Fitting an antibody Fv to a DUF2442 protein

The surface we are covering is a patch of strands and loops, with a little helix at its edge, on a DUF2442 domain-containing protein from Synergistales. It offers arginines and lysines, a phenylalanine to rest against, and backbone groups available for hydrogen bonding.

Here is the target sequence: MNMQTRYFRSGKALPEYRLDIRMATGAHIEFDFASRLNTMRFGVLKDEKLFATAFTDGESLLFGKDGPAKVSISATDFMDLVLVDKTGDFPGA

And here is the starting Fv: VH: EVTLKESGPALVKPTQTLTLTCTFSGFSLSTSGIEVGWIRQPPGKALEWLANIDRNDKKYYNPSLKNRLTISKDTSKNQVVLTMTNMDPVDTATYYCARLRALVFAVWGQGTMVTVSS VL: DIQMTQSPSSLSASVGDRVTITCLASEDVGQFLAWYQQKPGKAPKLLIYAEDYLQSGVPSRFSGSGSGTDYTLTISSLQPEDFATYYCQQYLSDAWTFGGGTKVEIK

Structure prediction before any mutation:
């Protein structure tokens, strides 16, 4: 272990609710977040000004200025979003 | 609002140990922990990071100064303390404490000037 | 350690000018890049963190950009109160380092 568990190198908002994510390993992921905005967990991100505040502290993707982030997505949560169509916000469909 | 104020000696002789205290003042103290760092700036020169202490009392030191620095919290006095051993005239600088937020130095103290000379 | 090289070391500009300051990192620092302003005799003040995120209370004429190793602070319309020295800082590694500073003087 070399100092910190940093998973994300950067996380930036793109138009139309997309995220441009670079992992600490060098992997580059462009994630379409639009399909997740109709969930209880992420509905607040429909606000384009809030979505545009995307950044990372290395352990999570964060949304929100000034103080505690309004939305926080851990690396584990992000991998759940990538691997499954839901993060556990909906009952099985 | 949290404010920070550095205190310590203005003059230190070579080889002595410098002790600096960062005192937080504000409305009510939070027990949720404050991340604090120390930075110095020699006259007319750039900023140099010294040490941080995080919410969990984990300590981080500038590797070039690691053997000379100790950072600690005194929660009973609402203070963070930095000690730096074996002072030398090249250590003459303004010393700042600063509160971290999101891993950056968001709020700074006014700084305290420390001169190291005989 | 990650070296941060700022350029220029100083510059003079007129009120209303667009000013750019460059910071080069010796390694890819991602979003772990901050900018500080320091006026003479004062403590530094955080302007930008996470590469381009503007700190609360900082005028919108300040912006950050860049990625990887090349970073820029821009002042879109220089004001008289912007006379200061500006520092970049990387906070990716366990040895946090600052650039050498850029002194901005108003003509």
């Amino acid at each position: 272990m070399n100092m910190q568990t940093r998973y994300f190198r950067s996380g930036k908002a793109l138009p139309e609710y997309r995220l441009d994510i670079r992992m600490a390993t060098g992997a580059h992921i462009e994630f379409d977040f639009a399909s997740r905005l109709n969930t209880m967990r992420f509905g607040v991100l429909k606000d384009e000004k809030l979505f545009a505040t995307a950044f990372t502290d290395g352990e999570s993707l964060l949304f929100g200025k000034d103080g505690p982030a309004k939305v926080s997505i851990s690396a584990t949560d992000f991998m759940d979003l990538v691997l499954v169509d839901k993060t556990g916000d909906f009952p099985g469909a | 609002e949290v404010t920070l104020k550095e205190s310590g000696p203005a003059l230190v002789k070579p080889t002595q140990t410098l002790t600096l205290t960062c005192t937080f003042s504000g409305f009510s103290l939070s027990t949720s922990g404050i991340e604090v760092g120390w930075i110095r700036q020699p006259p007319g020169k750039a900023l140099e990071w010294l040490a941080n202490i995080d919410r969990n009392d984990k300590k981080y030191y500038n590797p070039s100064l690691k053997n000379r620095l100790t950072i600690s919290k005194d929660t009973s006095k609402n203070q963070v303390v930095l000690t730096m051993t074996n002072m030398d005239p090249v250590d003459t600088a303004t010393y700042y404490c600063a509160r971290l937020r999101a891993l950056v130095f968001a709020v700074w103290g006014q700084g305290t000037m420390v001169t190291v000379s005989s | 350690d990650i070296q941060m090289t700022q350029s220029p070391s100083s510059l003079s500009a007129s009120v209303g000018d667009r000013v750019t300051i460059t910071c080069l990192a010796s390694e890819d620092v991602g979003q772990f890049l901050a900018w500080y302003q320091q006026k003479p005799g004062k403590a530094p003040k955080l302007l930008i963190y996470a590469e381009d995120y503007l700190q609360s209370g900082v005028p919108s004429r300040f912006s950050g950009s860049g990625s990887g190793t090349d970073y820029t602070l821009t002042i879109s319309s220089l004001q008289p109160e912007d006379f200061a020295t500006y520092y970049c800082q990387q906070y990716l590694s366990d040895a946090w380092t600052f650039g050498g500073g850029t002194k901005v003087e108003i003509k």

Every structure and change in binding here comes from computational prediction, with nothing measured at the bench. Antibody residues are labelled heavy or light and numbered sequentially along each chain, without an antibody numbering scheme. Each round mutates the parent sequence, meaning the best design so far.

We begin with an interface built on the light chain. Light D28 forms a salt bridge with target R9, while light F32 lies against target R6, R9, D57 and G58. Light Y49, A50 and Y53 gather around target F55, and light E51 pairs with target K12.

Round one makes light L92→T and light D94→T, and the result is expected to be a much weaker binder. In the parent sequence, light L92 rests on target R9 and light D94 grazes target M3. The shorter threonine may cover less of the arginine, but the variant cannot be placed reliably, so that is an inference.

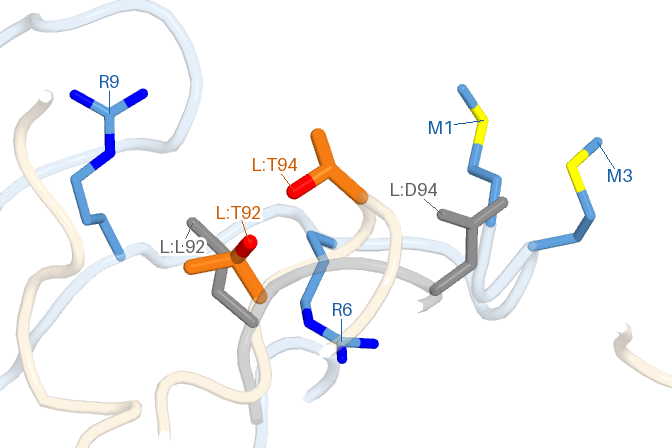
Light L92→T and D94→T near target M1, M3, R6 and R9, with old side chains gray, new ones orange and target residues blue. Only one of the repeated predictions is pictured each time, with dashes for its possible hydrogen bonds; the text counts only contacts that most of the models share.

Round two combines heavy R101→S with light G30→A, F32→L and D94→K, and we expect a far weaker binder. Three of these positions only skim the target, whereas light F32 packs broadly. Losing its ring is a plausible cause, although we have no dependable structure and cannot separate the mutations.

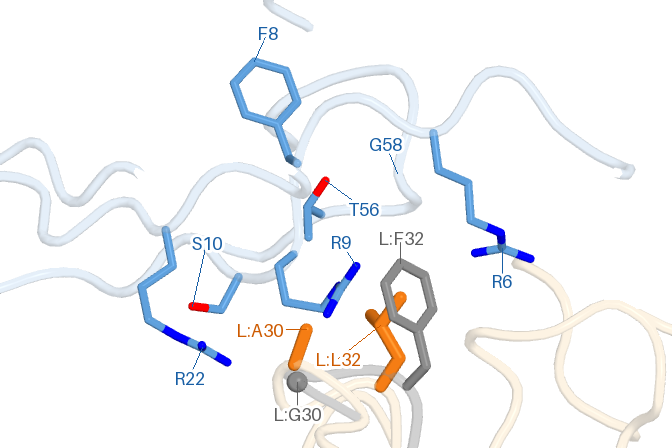
Light F32→L and G30→A, overlaid on the parent's pose, near target R6, R9, R22, T56 and G58.

In round three, heavy R101→T and light Q31→S give what is expected to be a much weaker binder. Heavy R101 just reaches target G67. Light Q31, however, pairs backbone to backbone with target R9, hydrogen bonds to the backbone of target G11 and T56, and lies against target S10, K12 and F55. Serine is probably too short to span that network, though its actual contacts are uncertain.

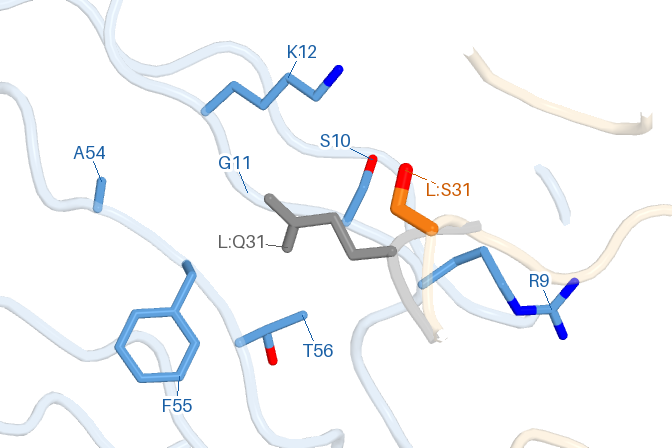
Light Q31→S, overlaid on the parent's pose, near target R9, S10, G11, K12, F55 and T56.

Round four brings light G30→L and light Y91→E, and the expectation is a weaker binder. Light G30 brushes target R9, and light Y91 bonds through its backbone to target R6. Glutamate could offer the same backbone, and the variant has no settled position, so the contacts leave this loss unexplained.

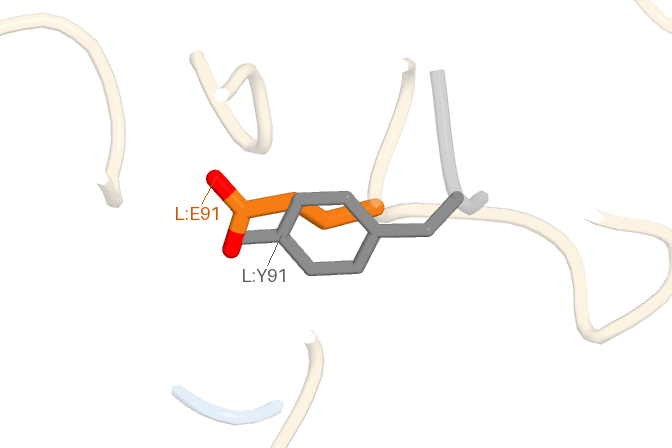
Light Y91→E, overlaid on the parent's pose, with no target residue near enough to draw.

With heavy Y60→R and light D94→Y, round five is expected to yield a weaker binder. The original residues make only glancing contact, with target Q4 and M3 respectively. Their replacements cannot be located with confidence, and the cause stays open.

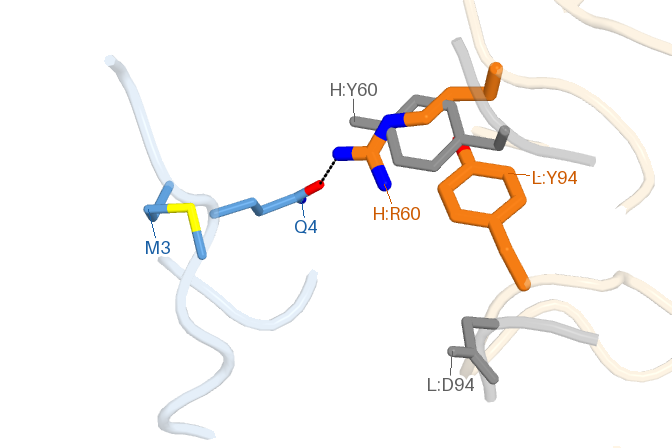
Heavy Y60→R and light D94→Y beside target M3 and Q4.

Round six tries light F32→Y and light S56→Y, a pair expected to make a far weaker binder. Light F32 is closely surrounded by target residues, and light S56 sits at the fringe of target D66. An added hydroxyl at the first site or a bulky ring at the second might not fit, but there is no trustworthy complex to check.

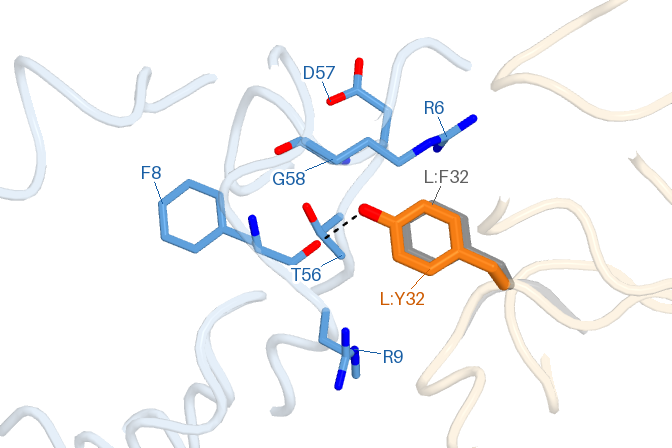
Light F32→Y among target R6, F8, R9, T56, D57 and G58.

Round seven makes a single mutation, light Y53→K, and this is expected to be a stronger binder. The tyrosine lies against target T53, F55 and K65 and bonds to the backbone of that K65. The lysine keeps contact with target F55 and bonds instead to the backbone of target A54. Its flexible chain may let it cover the ring while bringing its amine to a carbonyl. The gain comes even though light D28 loses its salt bridge with target R9. Light K53 joins the parent sequence.

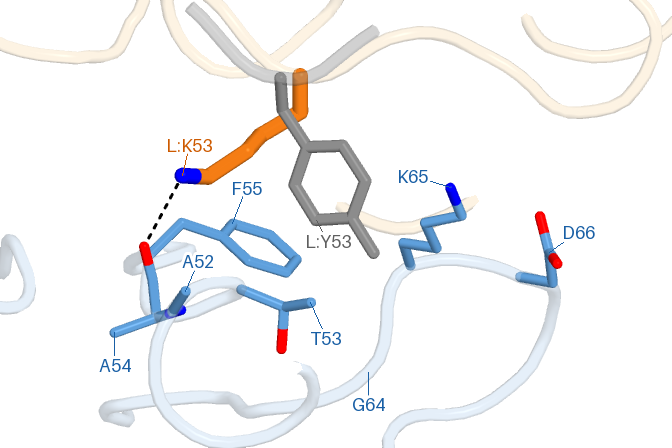
Light Y53→K near target T53, A54, F55 and K65.

In round eight, light Y49→E is expected to produce a weaker binder. This framework tyrosine leans on target F55 and, in the current parent, bonds to the backbone of target K65. Glutamate holds no consistent contact, and the binding pose moves. A carboxylate seems a poor substitute for an aromatic ring beside phenylalanine, so the tyrosine stays.

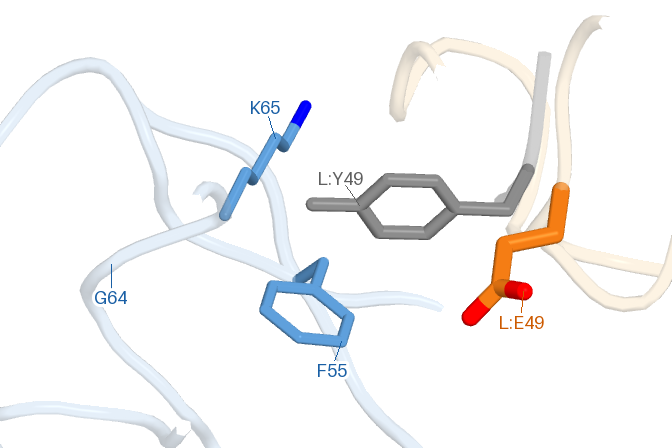
Light Y49→E near target F55, G64 and K65.

Round nine combines heavy N52→W and V104→T with light Q55→E and L92→F, and we expect a stronger binder. Where light L92 touches only target R9, the phenylalanine packs against both target R6 and R9, and its backbone bonds to that R6. An aromatic face generally suits arginine's flat, charged end. Heavy W52 merely grazes target Q4, and the other two sites have no stable contact before or after.

Elsewhere, light F32 gains target T56, while heavy Y60 loses target M1 and light K53 loses target F55. Light F92 offers the most visible explanation, but this round cannot assign credit. All four mutations enter the parent sequence.

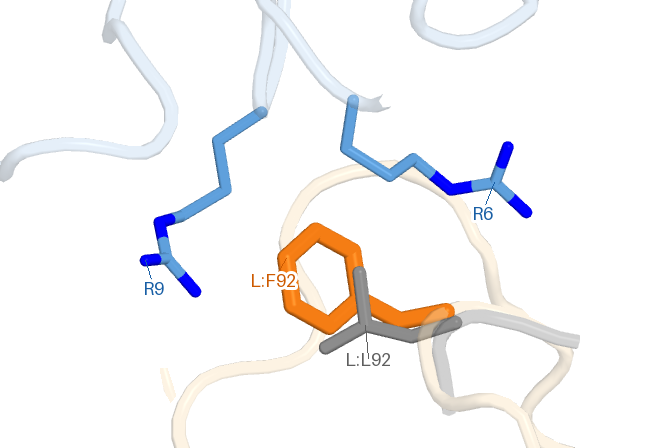
Light L92→F beside target R6 and R9.

Round ten introduces light D28→Y and light G30→E, giving what is expected to be a much weaker binder. Light D28 now packs against target R9, bonds to it through its own backbone, and forms a salt bridge with target R22. Light G30 lies just within reach of both arginines. Tyrosine removes a charge partner and glutamate may crowd the loop, though no reliable arrangement emerges to confirm either idea.

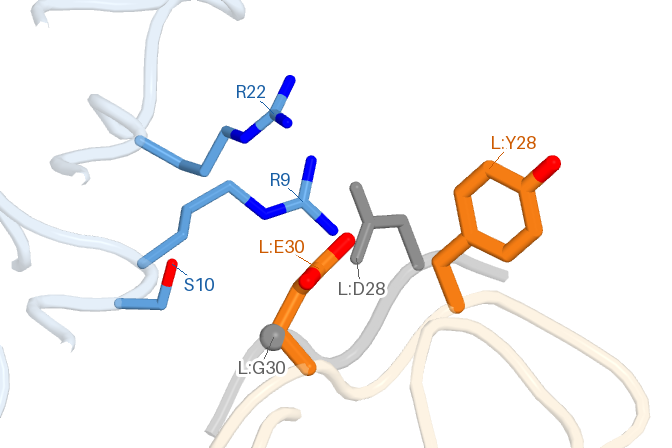
Light D28→Y and G30→E near target R9, S10 and R22.

From light F32→R and light D94→Q in round eleven, we expect a far weaker binder. In the parent, light D94 rests on target M3, and light F32 packs against target R6 and R9 as well as target T56 through G58. The new geometry is uncertain, but another positive charge beside those arginines could well be repelled.

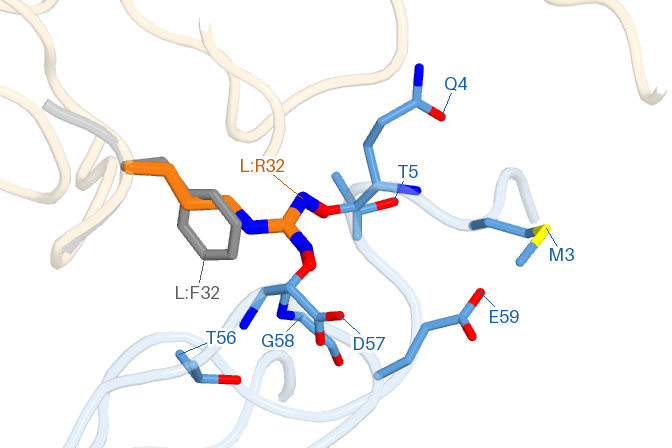
Light F32→R with target M3, Q4, T56, D57, G58 and E59.

Round twelve pairs heavy G33→D with heavy A102→V, and the variant is expected to be a stronger binder. Heavy position 33 makes no lasting contact in either form. Heavy position 102 meets target F55 in both, and the larger valine may fill that hydrophobic space better, although neither mutation is tested alone. Both are carried forward.

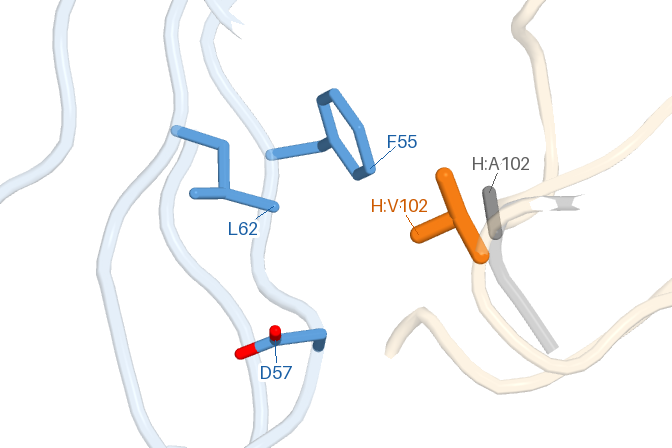
Heavy A102→V near target F55, D57 and L62.

Round thirteen makes light G30→Y, F32→P, A50→G and F92→R, and a much weaker binder is expected. These changes strip the light F32 and F92 rings from target R6 and R9, take a methyl group away from target F55, and add bulk near target R22. Any of them could contribute, and the variant finds no convincing placement.

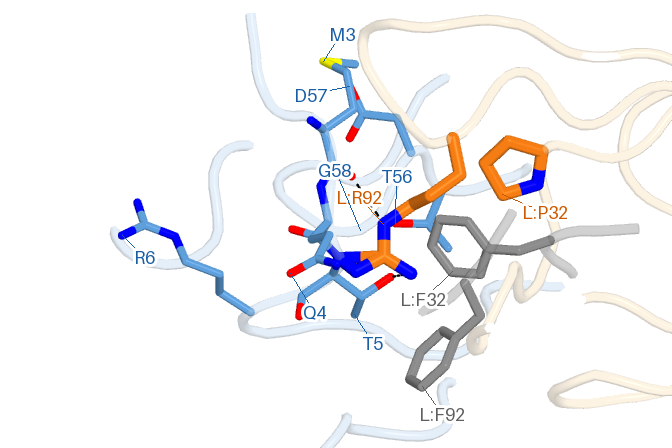
Light F32→P and F92→R with target M3, Q4, R6, T56, D57 and G58.

In round fourteen, heavy Y61→F and R101→G accompany light F32→L and F92→L, and the design is expected to be a weaker binder. Light L32 keeps the same neighbours as the phenylalanine, but light L92 loses target R6 and retains only target R9. Heavy F61 still brushes target N2, while heavy G101 gives up faint contact with target D66 and G67. Among other adjustments, heavy V102 trades target F55 for D57, and light K53 lets go of target T53 and A54. The loss may therefore have several sources.

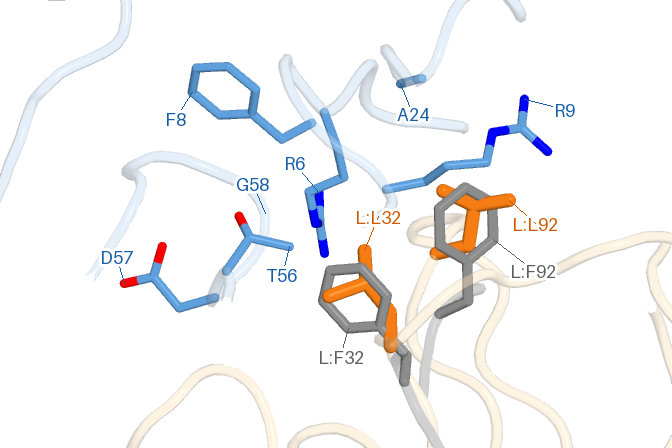
Light F32→L and F92→L near target R6, R9, T56, D57 and G58.

Round fifteen tests light F92→I alone, and we expect a weaker binder. Isoleucine preserves the backbone hydrogen bond to target R6 but no longer packs against target R6 or R9. Light D28 switches its salt bridge from target R22 to R9 and loses its backbone bond, and heavy Y60 leaves target Q4. This isolated change suggests that the flat ring supplies something hydrophobicity alone does not.

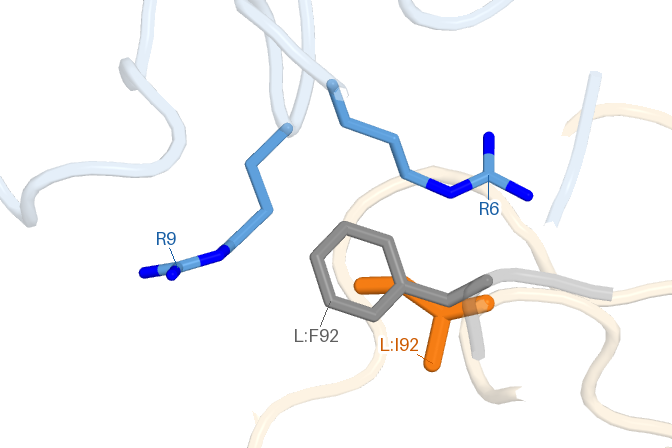
Light F92→I beside target R6 and R9.

The best design overall is the one from round twelve, carrying heavy G33→D, N52→W, A102→V and V104→T with light Y53→K, Q55→E and L92→F. It is expected to be a much stronger binder than the start, with moderate confidence in its modelled interface.

Here is its sequence: VH: EVTLKESGPALVKPTQTLTLTCTFSGFSLSTSDIEVGWIRQPPGKALEWLAWIDRNDKKYYNPSLKNRLTISKDTSKNQVVLTMTNMDPVDTATYYCARLRVLTFAVWGQGTMVTVSS VL: DIQMTQSPSSLSASVGDRVTITCLASEDVGQFLAWYQQKPGKAPKLLIYAEDKLESGVPSRFSGSGSGTDYTLTISSLQPEDFATYYCQQYFSDAWTFGGGTKVEIK

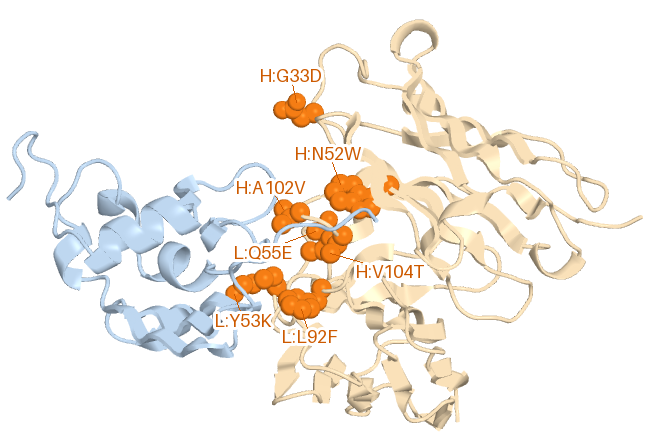
The whole final complex, with the target pale blue, the binder pale orange and side chains that differ from the start as orange spheres.

So what does this target want? The predictions favor aromatic faces against target R6 and R9, supplied by light F32 and F92. The evidence is direct for light F92, while light F32 is only ever changed alongside other residues. Around target F55, they favor the nonpolar surfaces of light Y49, light A50 and probably heavy V102, with light K53 reaching the backbone of target A54. They also keep a long polar side chain at light Q31 for the target's backbone, and acids at light D28 and E51 for target R22 and K12.

The predictions argue against glutamate at light 49 and a branched aliphatic side chain at light 92. More tentatively, since these mutations come in groups, they discourage shortening light Q31, removing the charge of light D28, or replacing light F32, even with tyrosine.